Changing an antibody Fv against a DUF2007 protein

The target is a DUF2007 domain-containing protein from unclassified Flavobacteriaceae.

Target sequence: MPHNFVLIYRGSLINVMSLSDALSTKGIVPIVKDPQESARLAGFASMTQQQTLWVHKSEEQQALQSLKSLAL

Starting Fv, numbered sequentially along each chain: VH: EVQLVESGPALVKPTQTLTLTCSFSGFSVSNSDNSISWIRQPPGKALEWLALILSENNRTYITYSSSLKTRLTISKDTSKSQVVLTMTNMDPVDTATYYCARLASSDETGGYYFDLWGRGTLVTVSS VL: QPVLTQPPSASGTPGQRVTISCSGSSSNIDNYDVSWYQQVPGTAPKLLIYGNNNRPSGVPDRFSGSKSATSASLAISGLQSEDEADYYCAAIFIGRRMVVVFGGGTKLTVL

Predicted starting complex, target first:
Amino acid sequence: MPHNFVLIYRGSLINVMSLSDALSTKGIVPIVKDPQESARLAGFASMTQQQTLWVHKSEEQQALQSLKSLAL
Amino acid sequence: EVQLVESGPALVKPTQTLTLTCSFSGFSVSNSDNSISWIRQPPGKALEWLALILSENNRTYITYSSSLKTRLTISKDTSKSQVVLTMTNMDPVDTATYYCARLASSDETGGYYFDLWGRGTLVTVSS
Amino acid sequence: QPVLTQPPSASGTPGQRVTISCSGSSSNIDNYDVSWYQQVPGTAPKLLIYGNNNRPSGVPDRFSGSKSATSASLAISGLQSEDEADYYCAAIFIGRRMVVVFGGGTKLTVL
């Protein structure tokens, strides 16, 4: 994860993409990551389709507000 | 036993709107979580992605090729197990075989890929 | 929009090992899984490799995939005449929005 990025949301692919769309209308460009790759490499049971959405820390409050308004 | 079948006109005149239907059979209709993409291939040329509709838990997400997005509309009718693609203002350069394909993932390996493809339907745009 | 680059052609003789590359920009492919599709002329594409290096049921083990930070590779060992086909890599980029990208395709000729 790039320096100064913070986790905003963890959930289904569709929910992450819905949040990403909402952030994009505000000019925020998030990073979406699959945290399950490390778990799969270590042999853990997969939590399939769960994704994470990260933004630069300067955008954190605006991103959290968008997340709240989507009620995911 | 799952199949995807593309249907639509074989011939379209320039400026007309193309409507293609992707029908899926051998699925439970109650399972609305199937995600479908449209991909085309002009004769002798590479595959070109057009659109994707994700479906999960009665929610959908739609994304389009950036170069074609103003001409494309994708929608899903789960009551008929169909996905519909509409492409406006057809031109002879849009002559291609149009495929629908299912987007899948694996619980064990992750990632996204097209595990099932329809046979394709050739659409000719005659000048 | 991200780009995946493949050589337009590849060739080999029966029994040889052939590799087909799929290159992205230095940051595009490292974070995304690559899938490979075989297209026999006149037919639809068929999934050959997913998740960089996994074979679906029914794909012979002479097909293998790998990925580094900037490229993916499909290897075909023990080349056979029926392997003559077009091969496409693909990746699904997930960021501001989902974007599907196919490579330009590689025509494999078996000499």

Every structure and binding effect here is computed, not measured.

What does VL p.Asn28Ile do in CDR-L1?

Prediction: The modelled interaction gets weaker than at the start. The asparagine has no lasting target contact and the mutant cannot be placed reliably, so contacts offer no explanation.

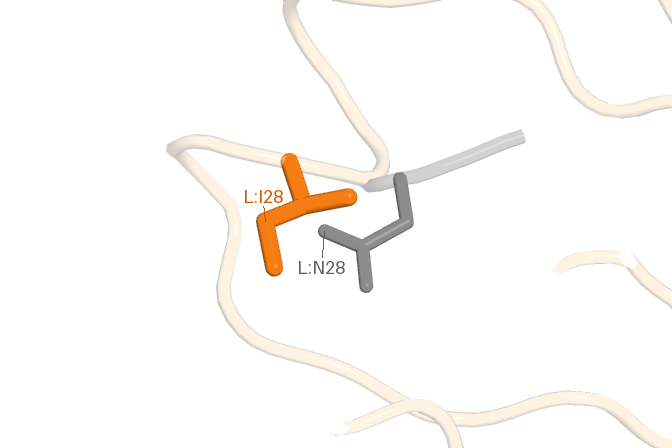
VL p.Asn28Ile, old side chain gray and new orange; target residues, blue elsewhere, are too distant to draw. Each close-up shows one of several predicted models, with close polar atoms joined by dashes; some don't hold up in repeat predictions, and the text doesn't count them.

What about VH p.Asp107Tyr + VH p.Glu108Tyr + VL p.Gly95Leu, in the two CDR3 loops?

Prediction: They weaken the modelled interaction. Originally VH Asp107 rests against target Thr48, while the other two residues only graze the target. No dependable pose emerges, perhaps because of added bulk or lost negative charge.

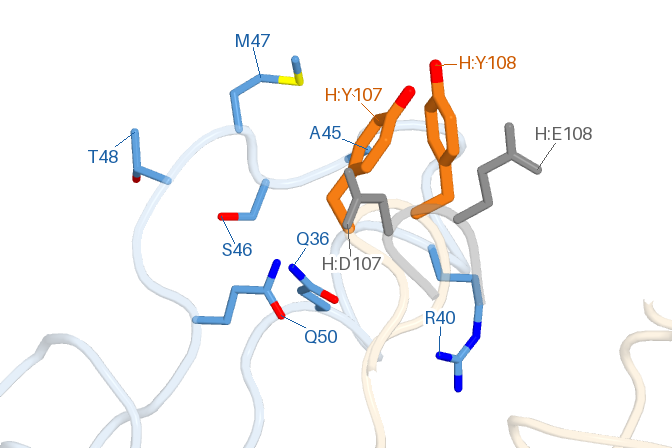
VH p.Asp107Tyr + VH p.Glu108Tyr, with target Arg40, Met47 and Thr48.

How does VH p.Thr60Ser fare in CDR-H2?

Prediction: The modelled interaction stays about the same, and threonine is retained. Both residues just brush target Ile14, suggesting that the methyl group contributes little.

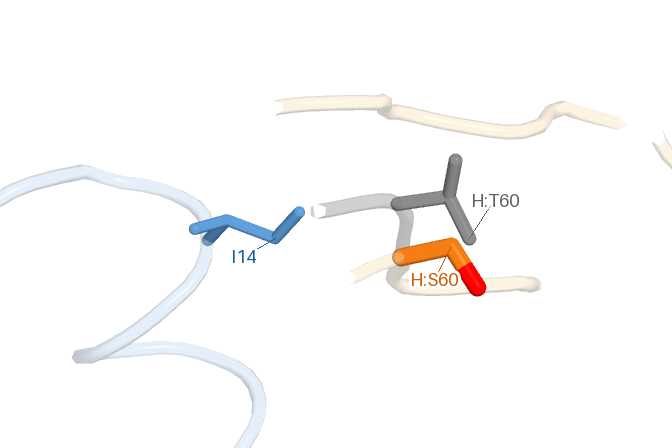
VH p.Thr60Ser beside target Ile14.

And its neighbour, VH p.Tyr61Val?

Prediction: The modelled interaction gets much weaker. Tyrosine lies against target Ile14 and Met17, whereas the mutant has no trustworthy placement. Valine is probably too short to cover this hydrophobic helix surface.

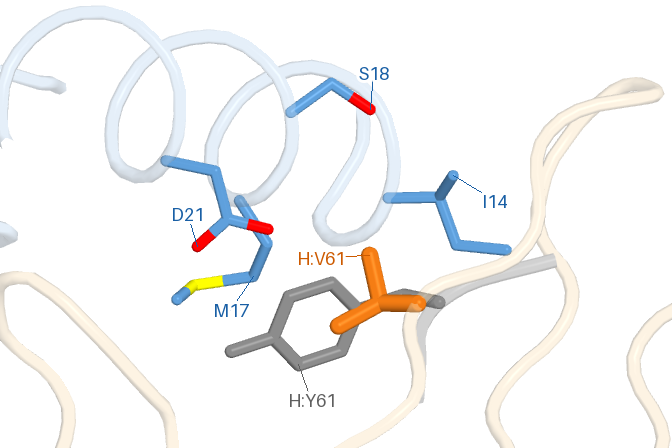
VH p.Tyr61Val overlaid on the earlier pose, with target Ile14, Met17, Ser18 and Asp21.

What follows from VH p.Asn57Gly in CDR-H2?

Prediction: Modelled strength is essentially unchanged, and the change is dropped. Neither residue steadily engages the target. Elsewhere, VL Ile94 trades target Leu13 for Met17, and VH Tyr112 leaves target Gln49.

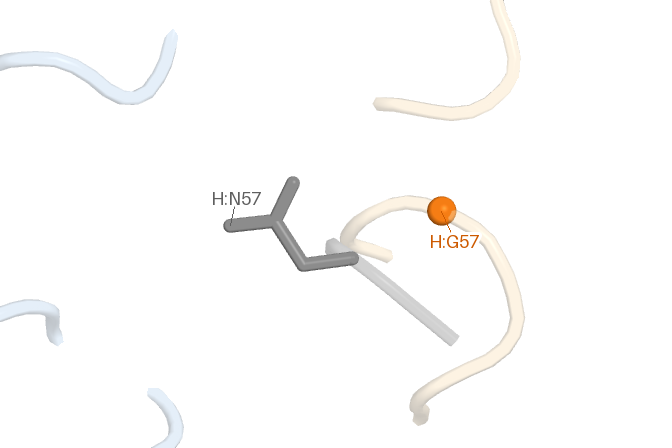
VH p.Asn57Gly, with no target residue near enough to show.

What happens with VH p.Glu56Tyr in the same loop?

Prediction: A much weaker modelled interaction results. Glutamate sits against target Ile14, where a rigid aromatic ring may not fit, though the mutant's pose is too uncertain to tell.

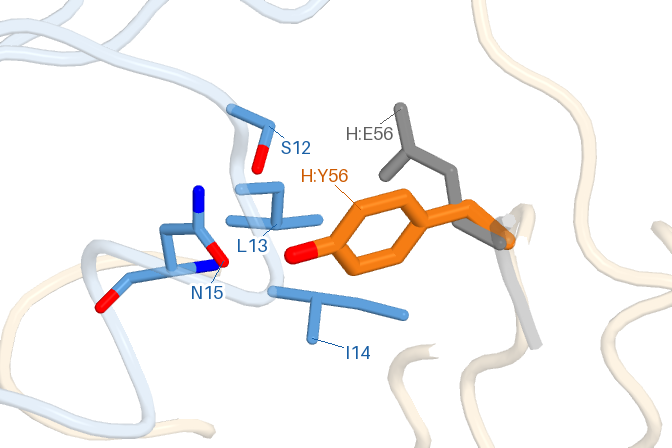
VH p.Glu56Tyr overlaid on the earlier pose, with target Ser12 through Asn15.

What does VH p.Tyr112Leu do in CDR-H3?

Prediction: The modelled interaction gets stronger, and this replaces the starting Fv as the best design so far. Tyrosine touches target Leu13 and Gln49 and hydrogen-bonds to Gln51; leucine instead meets target Met47. A smaller, wholly nonpolar side chain may let the loop settle better, outweighing the lost bond.

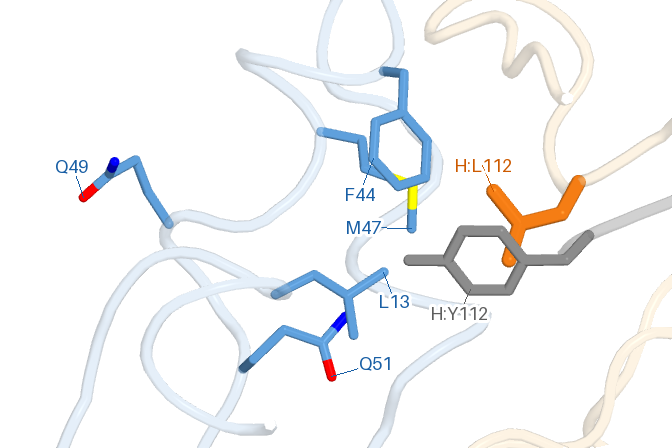
VH p.Tyr112Leu among target Leu13, Met47, Gln49 and Gln51.

How does VH p.Glu56Asp + VH p.Asp107Glu + VH p.Leu112Tyr + VL p.Asn31Ser compare?

Prediction: The modelled interaction is weaker. The pose moves, and VH Tyr112 regains target Leu13 and Gln51, but VH 107 loses a backbone hydrogen bond that aspartate now makes with target Ala39. VH 56 still touches target Ile14, and VL 31 remains unengaged. Undoing the leucine plausibly contributes.

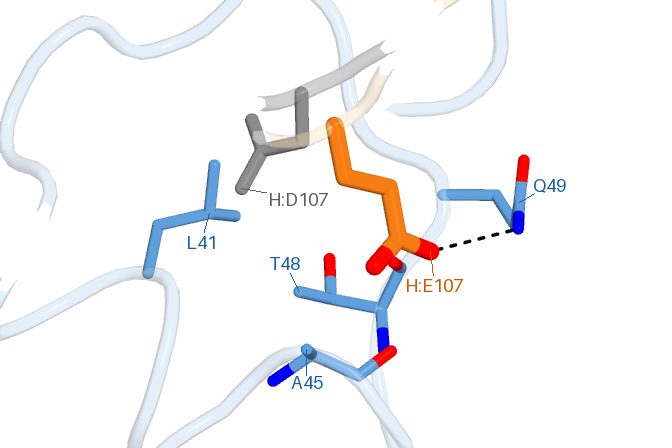
VH p.Asp107Glu, old binder overlaid on the new pose, with target Ala45 and Gln49.

What about VH p.Asp107Glu alone?

Prediction: This also weakens the modelled interaction. The backbone bond with target Ala39 gives way to contact with Thr48, while VH Glu56 gains a hydrogen bond to target Ser12 in the altered pose. Charge is conserved, so the extra length seems unhelpful in this version of the loop.

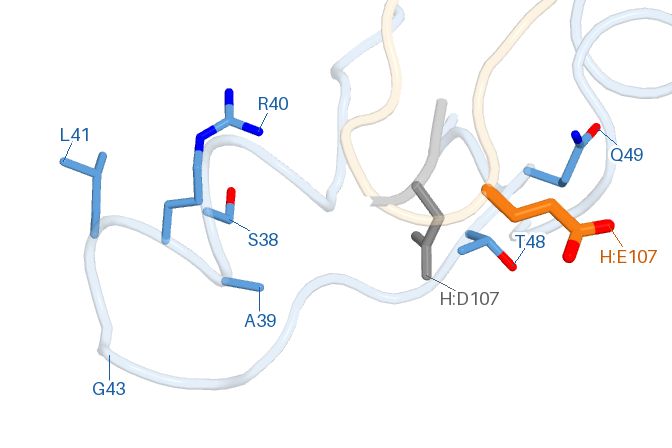
VH p.Asp107Glu, with target Ala39, Arg40 and Thr48.

What comes of VH p.Asp107Asn + VL p.Arg96Ser + VL p.Met98Val?

Prediction: The modelled interaction gets weaker. As the Fv repositions, VH 107 loses its backbone bond to target Ala39, and VL 96 its bond to target Ser20. Also in CDR-L3, VL Val98 keeps target Met17 but loses Leu13, possibly for lack of methionine's reach.

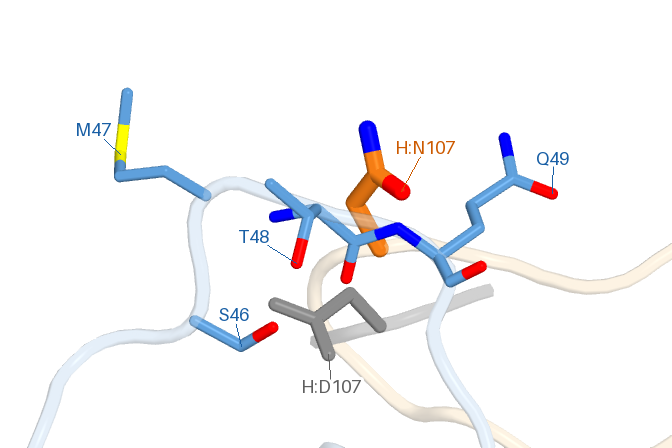
VH p.Asp107Asn, old binder overlaid on the new pose, with target Ser46 through Gln49.

How does VH p.Arg59Tyr + VH p.Thr60Asp + VH p.Gly111Tyr fare?

Prediction: The modelled interaction becomes far weaker, with no reliable pose. VH Arg59 leans on target Ile14 and hydrogen-bonds to Asn15 and the Ala71 backbone; the other two positions make little contact. Losing that flexible donor may matter, as may crowding where glycine sits in CDR-H3.

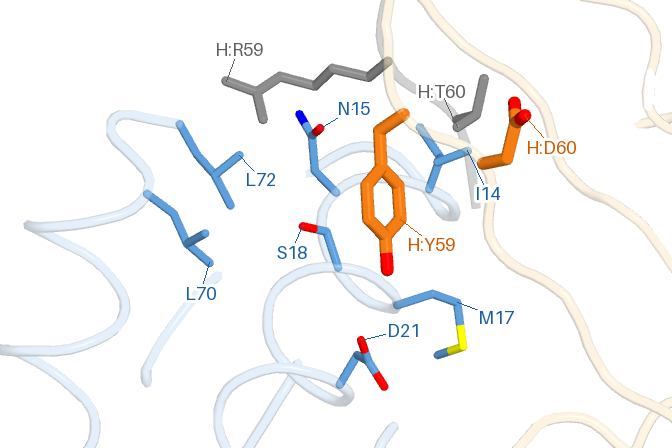
VH p.Arg59Tyr + VH p.Thr60Asp, with target Ile14, Asn15 and Ser18.

What happens with VH p.Ser106Leu + VH p.Asp107Glu + VL p.Asp33Gly + VL p.Arg96Gly?

Prediction: Together they strengthen the modelled interaction, and all are carried forward. VH Leu106 reaches target Gln51, where serine has no steady partner. VH Glu107 loses the bond to target Ala39, and VL Gly33 gives up a faint contact with target Gln36. VL Gly96 keeps the backbone bond to target Ser20, which needs no binder side chain.

In the rearranged complex, VH Tyr61 hydrogen-bonds to target Asp21, and VL Tyr32 meets target Val32 and bonds to Gln51, although VL Ile94 leaves target Leu13. This new seating may explain the gain, but no single change can be credited.

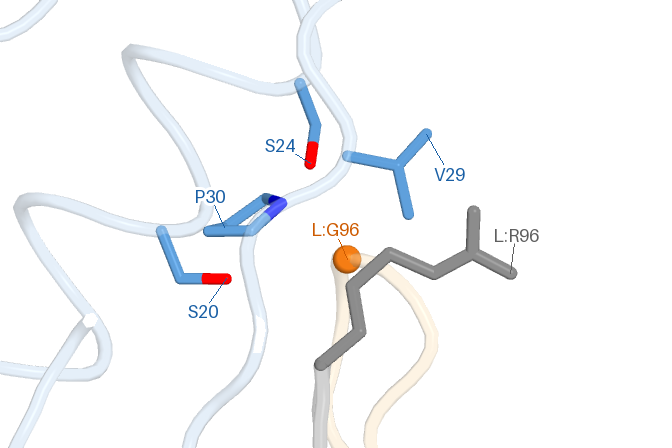
VL p.Arg96Gly, with target Ser20, Ser24, Val29 and Pro30.

What about VH p.Leu54Ile + VH p.Tyr61Trp + VL p.Tyr32Phe + VL p.Gly95Arg?

Prediction: Against the best design so far, the modelled interaction gets weaker. The pose shifts, yet both VH positions keep their partners, and VL Arg95 finds none. VL Phe32 retains target Val32 but loses Asp34 and Gln51, so the missing hydroxyl is one suspect.

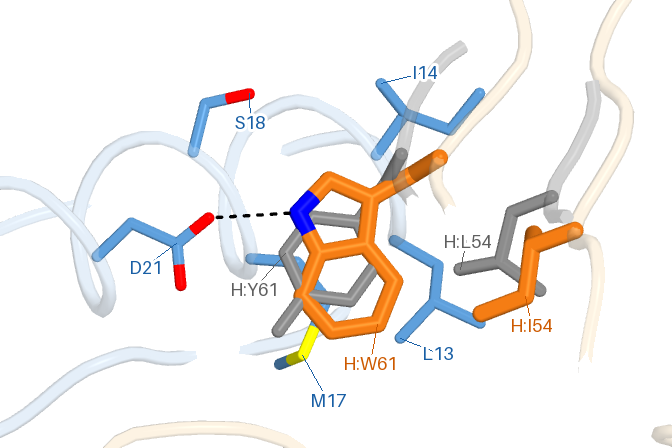
VH p.Tyr61Trp + VH p.Leu54Ile, with target Leu13, Ile14, Met17 and Asp21.

What does VH p.Arg59Lys + VH p.Glu108Ser + VL p.Asn31Ser do?

Prediction: A stronger modelled interaction makes this the best design so far. VH Lys59 keeps target Ile14 and Asn15 but drops a bond to Ser18, and VH Ser108 loses a backbone bond to target Arg40. VL Ser31 newly touches target Lys33, and VH Glu107 meets target Gln49. Closer packing may outweigh the lost bonds.

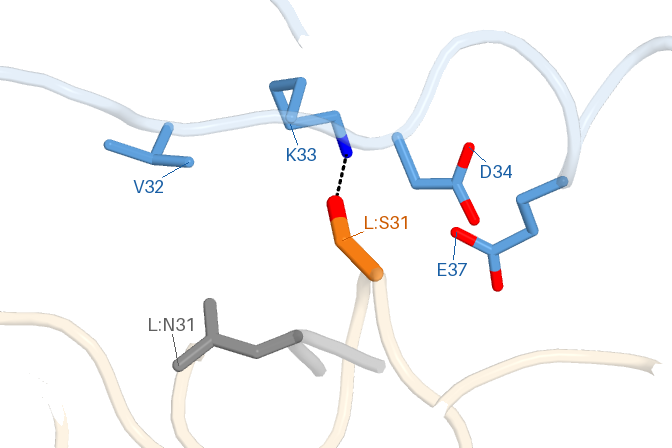
VL p.Asn31Ser, old binder overlaid on the new pose, with target Val32, Lys33 and Asp34.

How does VH p.Ser105Asn + VH p.Leu106Met + VL p.Tyr32Phe + VL p.Met98Trp compare?

Prediction: The modelled interaction is much weaker. VH 105 stays unengaged, VH Met106 loses target Leu13 and Gln51, and VL Phe32 cannot make the hydroxyl's bond to target Gln51. VL Trp98 spreads further and bonds to target Ser20, but the pose moves and VL Gly96 loses its own bond there. The large ring may displace its neighbours.

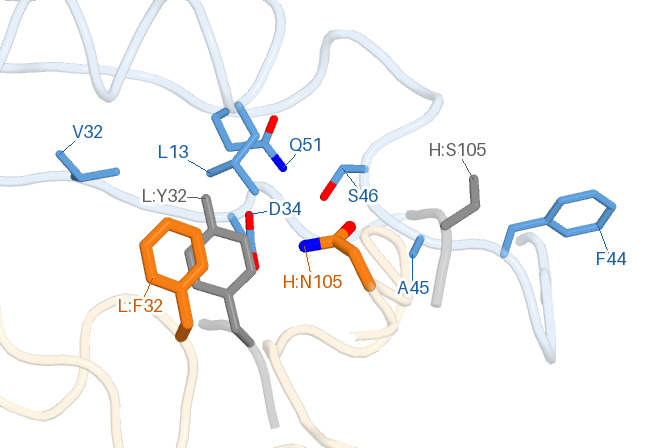
VL p.Tyr32Phe + VH p.Ser105Asn, with target Leu13, Val32, Asp34 and Gln51.

What comes of VH p.Leu112Tyr + VL p.Tyr32Val + VL p.Ile94Leu + VL p.Arg97Pro?

Prediction: They make the modelled interaction much weaker. In a shifted pose, VH Tyr112 and VL Leu94 maintain hydrophobic contacts, but VL Val32 disengages and VL Pro97 forfeits arginine's salt bridge with target Asp21. The VL Gly96 bond to target Ser20 also goes, perhaps because proline constrains the loop.

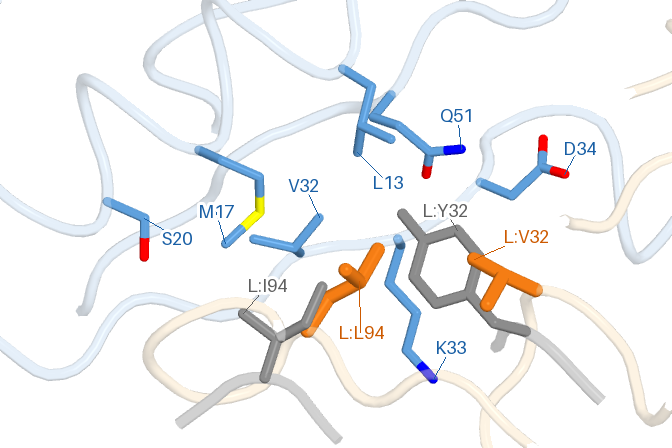
VL p.Ile94Leu + VL p.Tyr32Val, with target Leu13, Met17, Val32 and Gln51.

The overall best design carries VH p.Arg59Lys + VH p.Ser106Leu + VH p.Asp107Glu + VH p.Glu108Ser + VH p.Tyr112Leu + VL p.Asn31Ser + VL p.Asp33Gly + VL p.Arg96Gly. Its modelled interaction is far stronger than the starting Fv's, and its interface is predicted with moderate confidence.

Its sequence: VH: EVQLVESGPALVKPTQTLTLTCSFSGFSVSNSDNSISWIRQPPGKALEWLALILSENNKTYITYSSSLKTRLTISKDTSKSQVVLTMTNMDPVDTATYYCARLASLESTGGLYFDLWGRGTLVTVSS VL: QPVLTQPPSASGTPGQRVTISCSGSSSNIDSYGVSWYQQVPGTAPKLLIYGNNNRPSGVPDRFSGSKSATSASLAISGLQSEDEADYYCAAIFIGGRMVVVFGGGTKLTVL

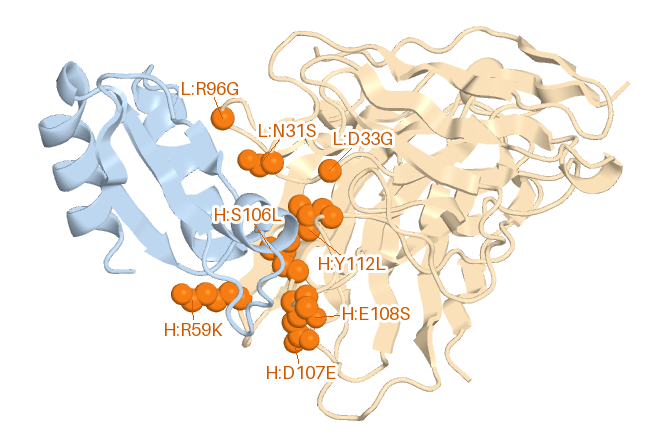
The final complex, target pale blue and binder pale orange, with changed side chains as orange spheres.

What does this target want from a binder?

The predictions favor hydrophobic cover for target Leu13, Ile14, Met17 and Val32. It comes from aliphatic VH Leu54, Leu106 and Leu112, the ring of VH Tyr61, and VL Ile94 and Met98. Around this patch they favor polar partners: VH Lys59 for target Asn15, VH Tyr61 and positively charged VL Arg97 for target Asp21, the VL Tyr32 hydroxyl for target Gln51, and the VL 96 backbone for target Ser20. Small residues suffice at VL 31, 33 and 96.

Single changes argue against valine at VH 61, tyrosine at VH 56 or 112, and isoleucine at VL 28. Replacing VL Tyr32, Arg97 or Met98 also looks unfavorable, though that evidence comes only from combinations. Context matters too: VH Glu107 weakens the modelled interaction alone, yet belongs to a combination that strengthens it.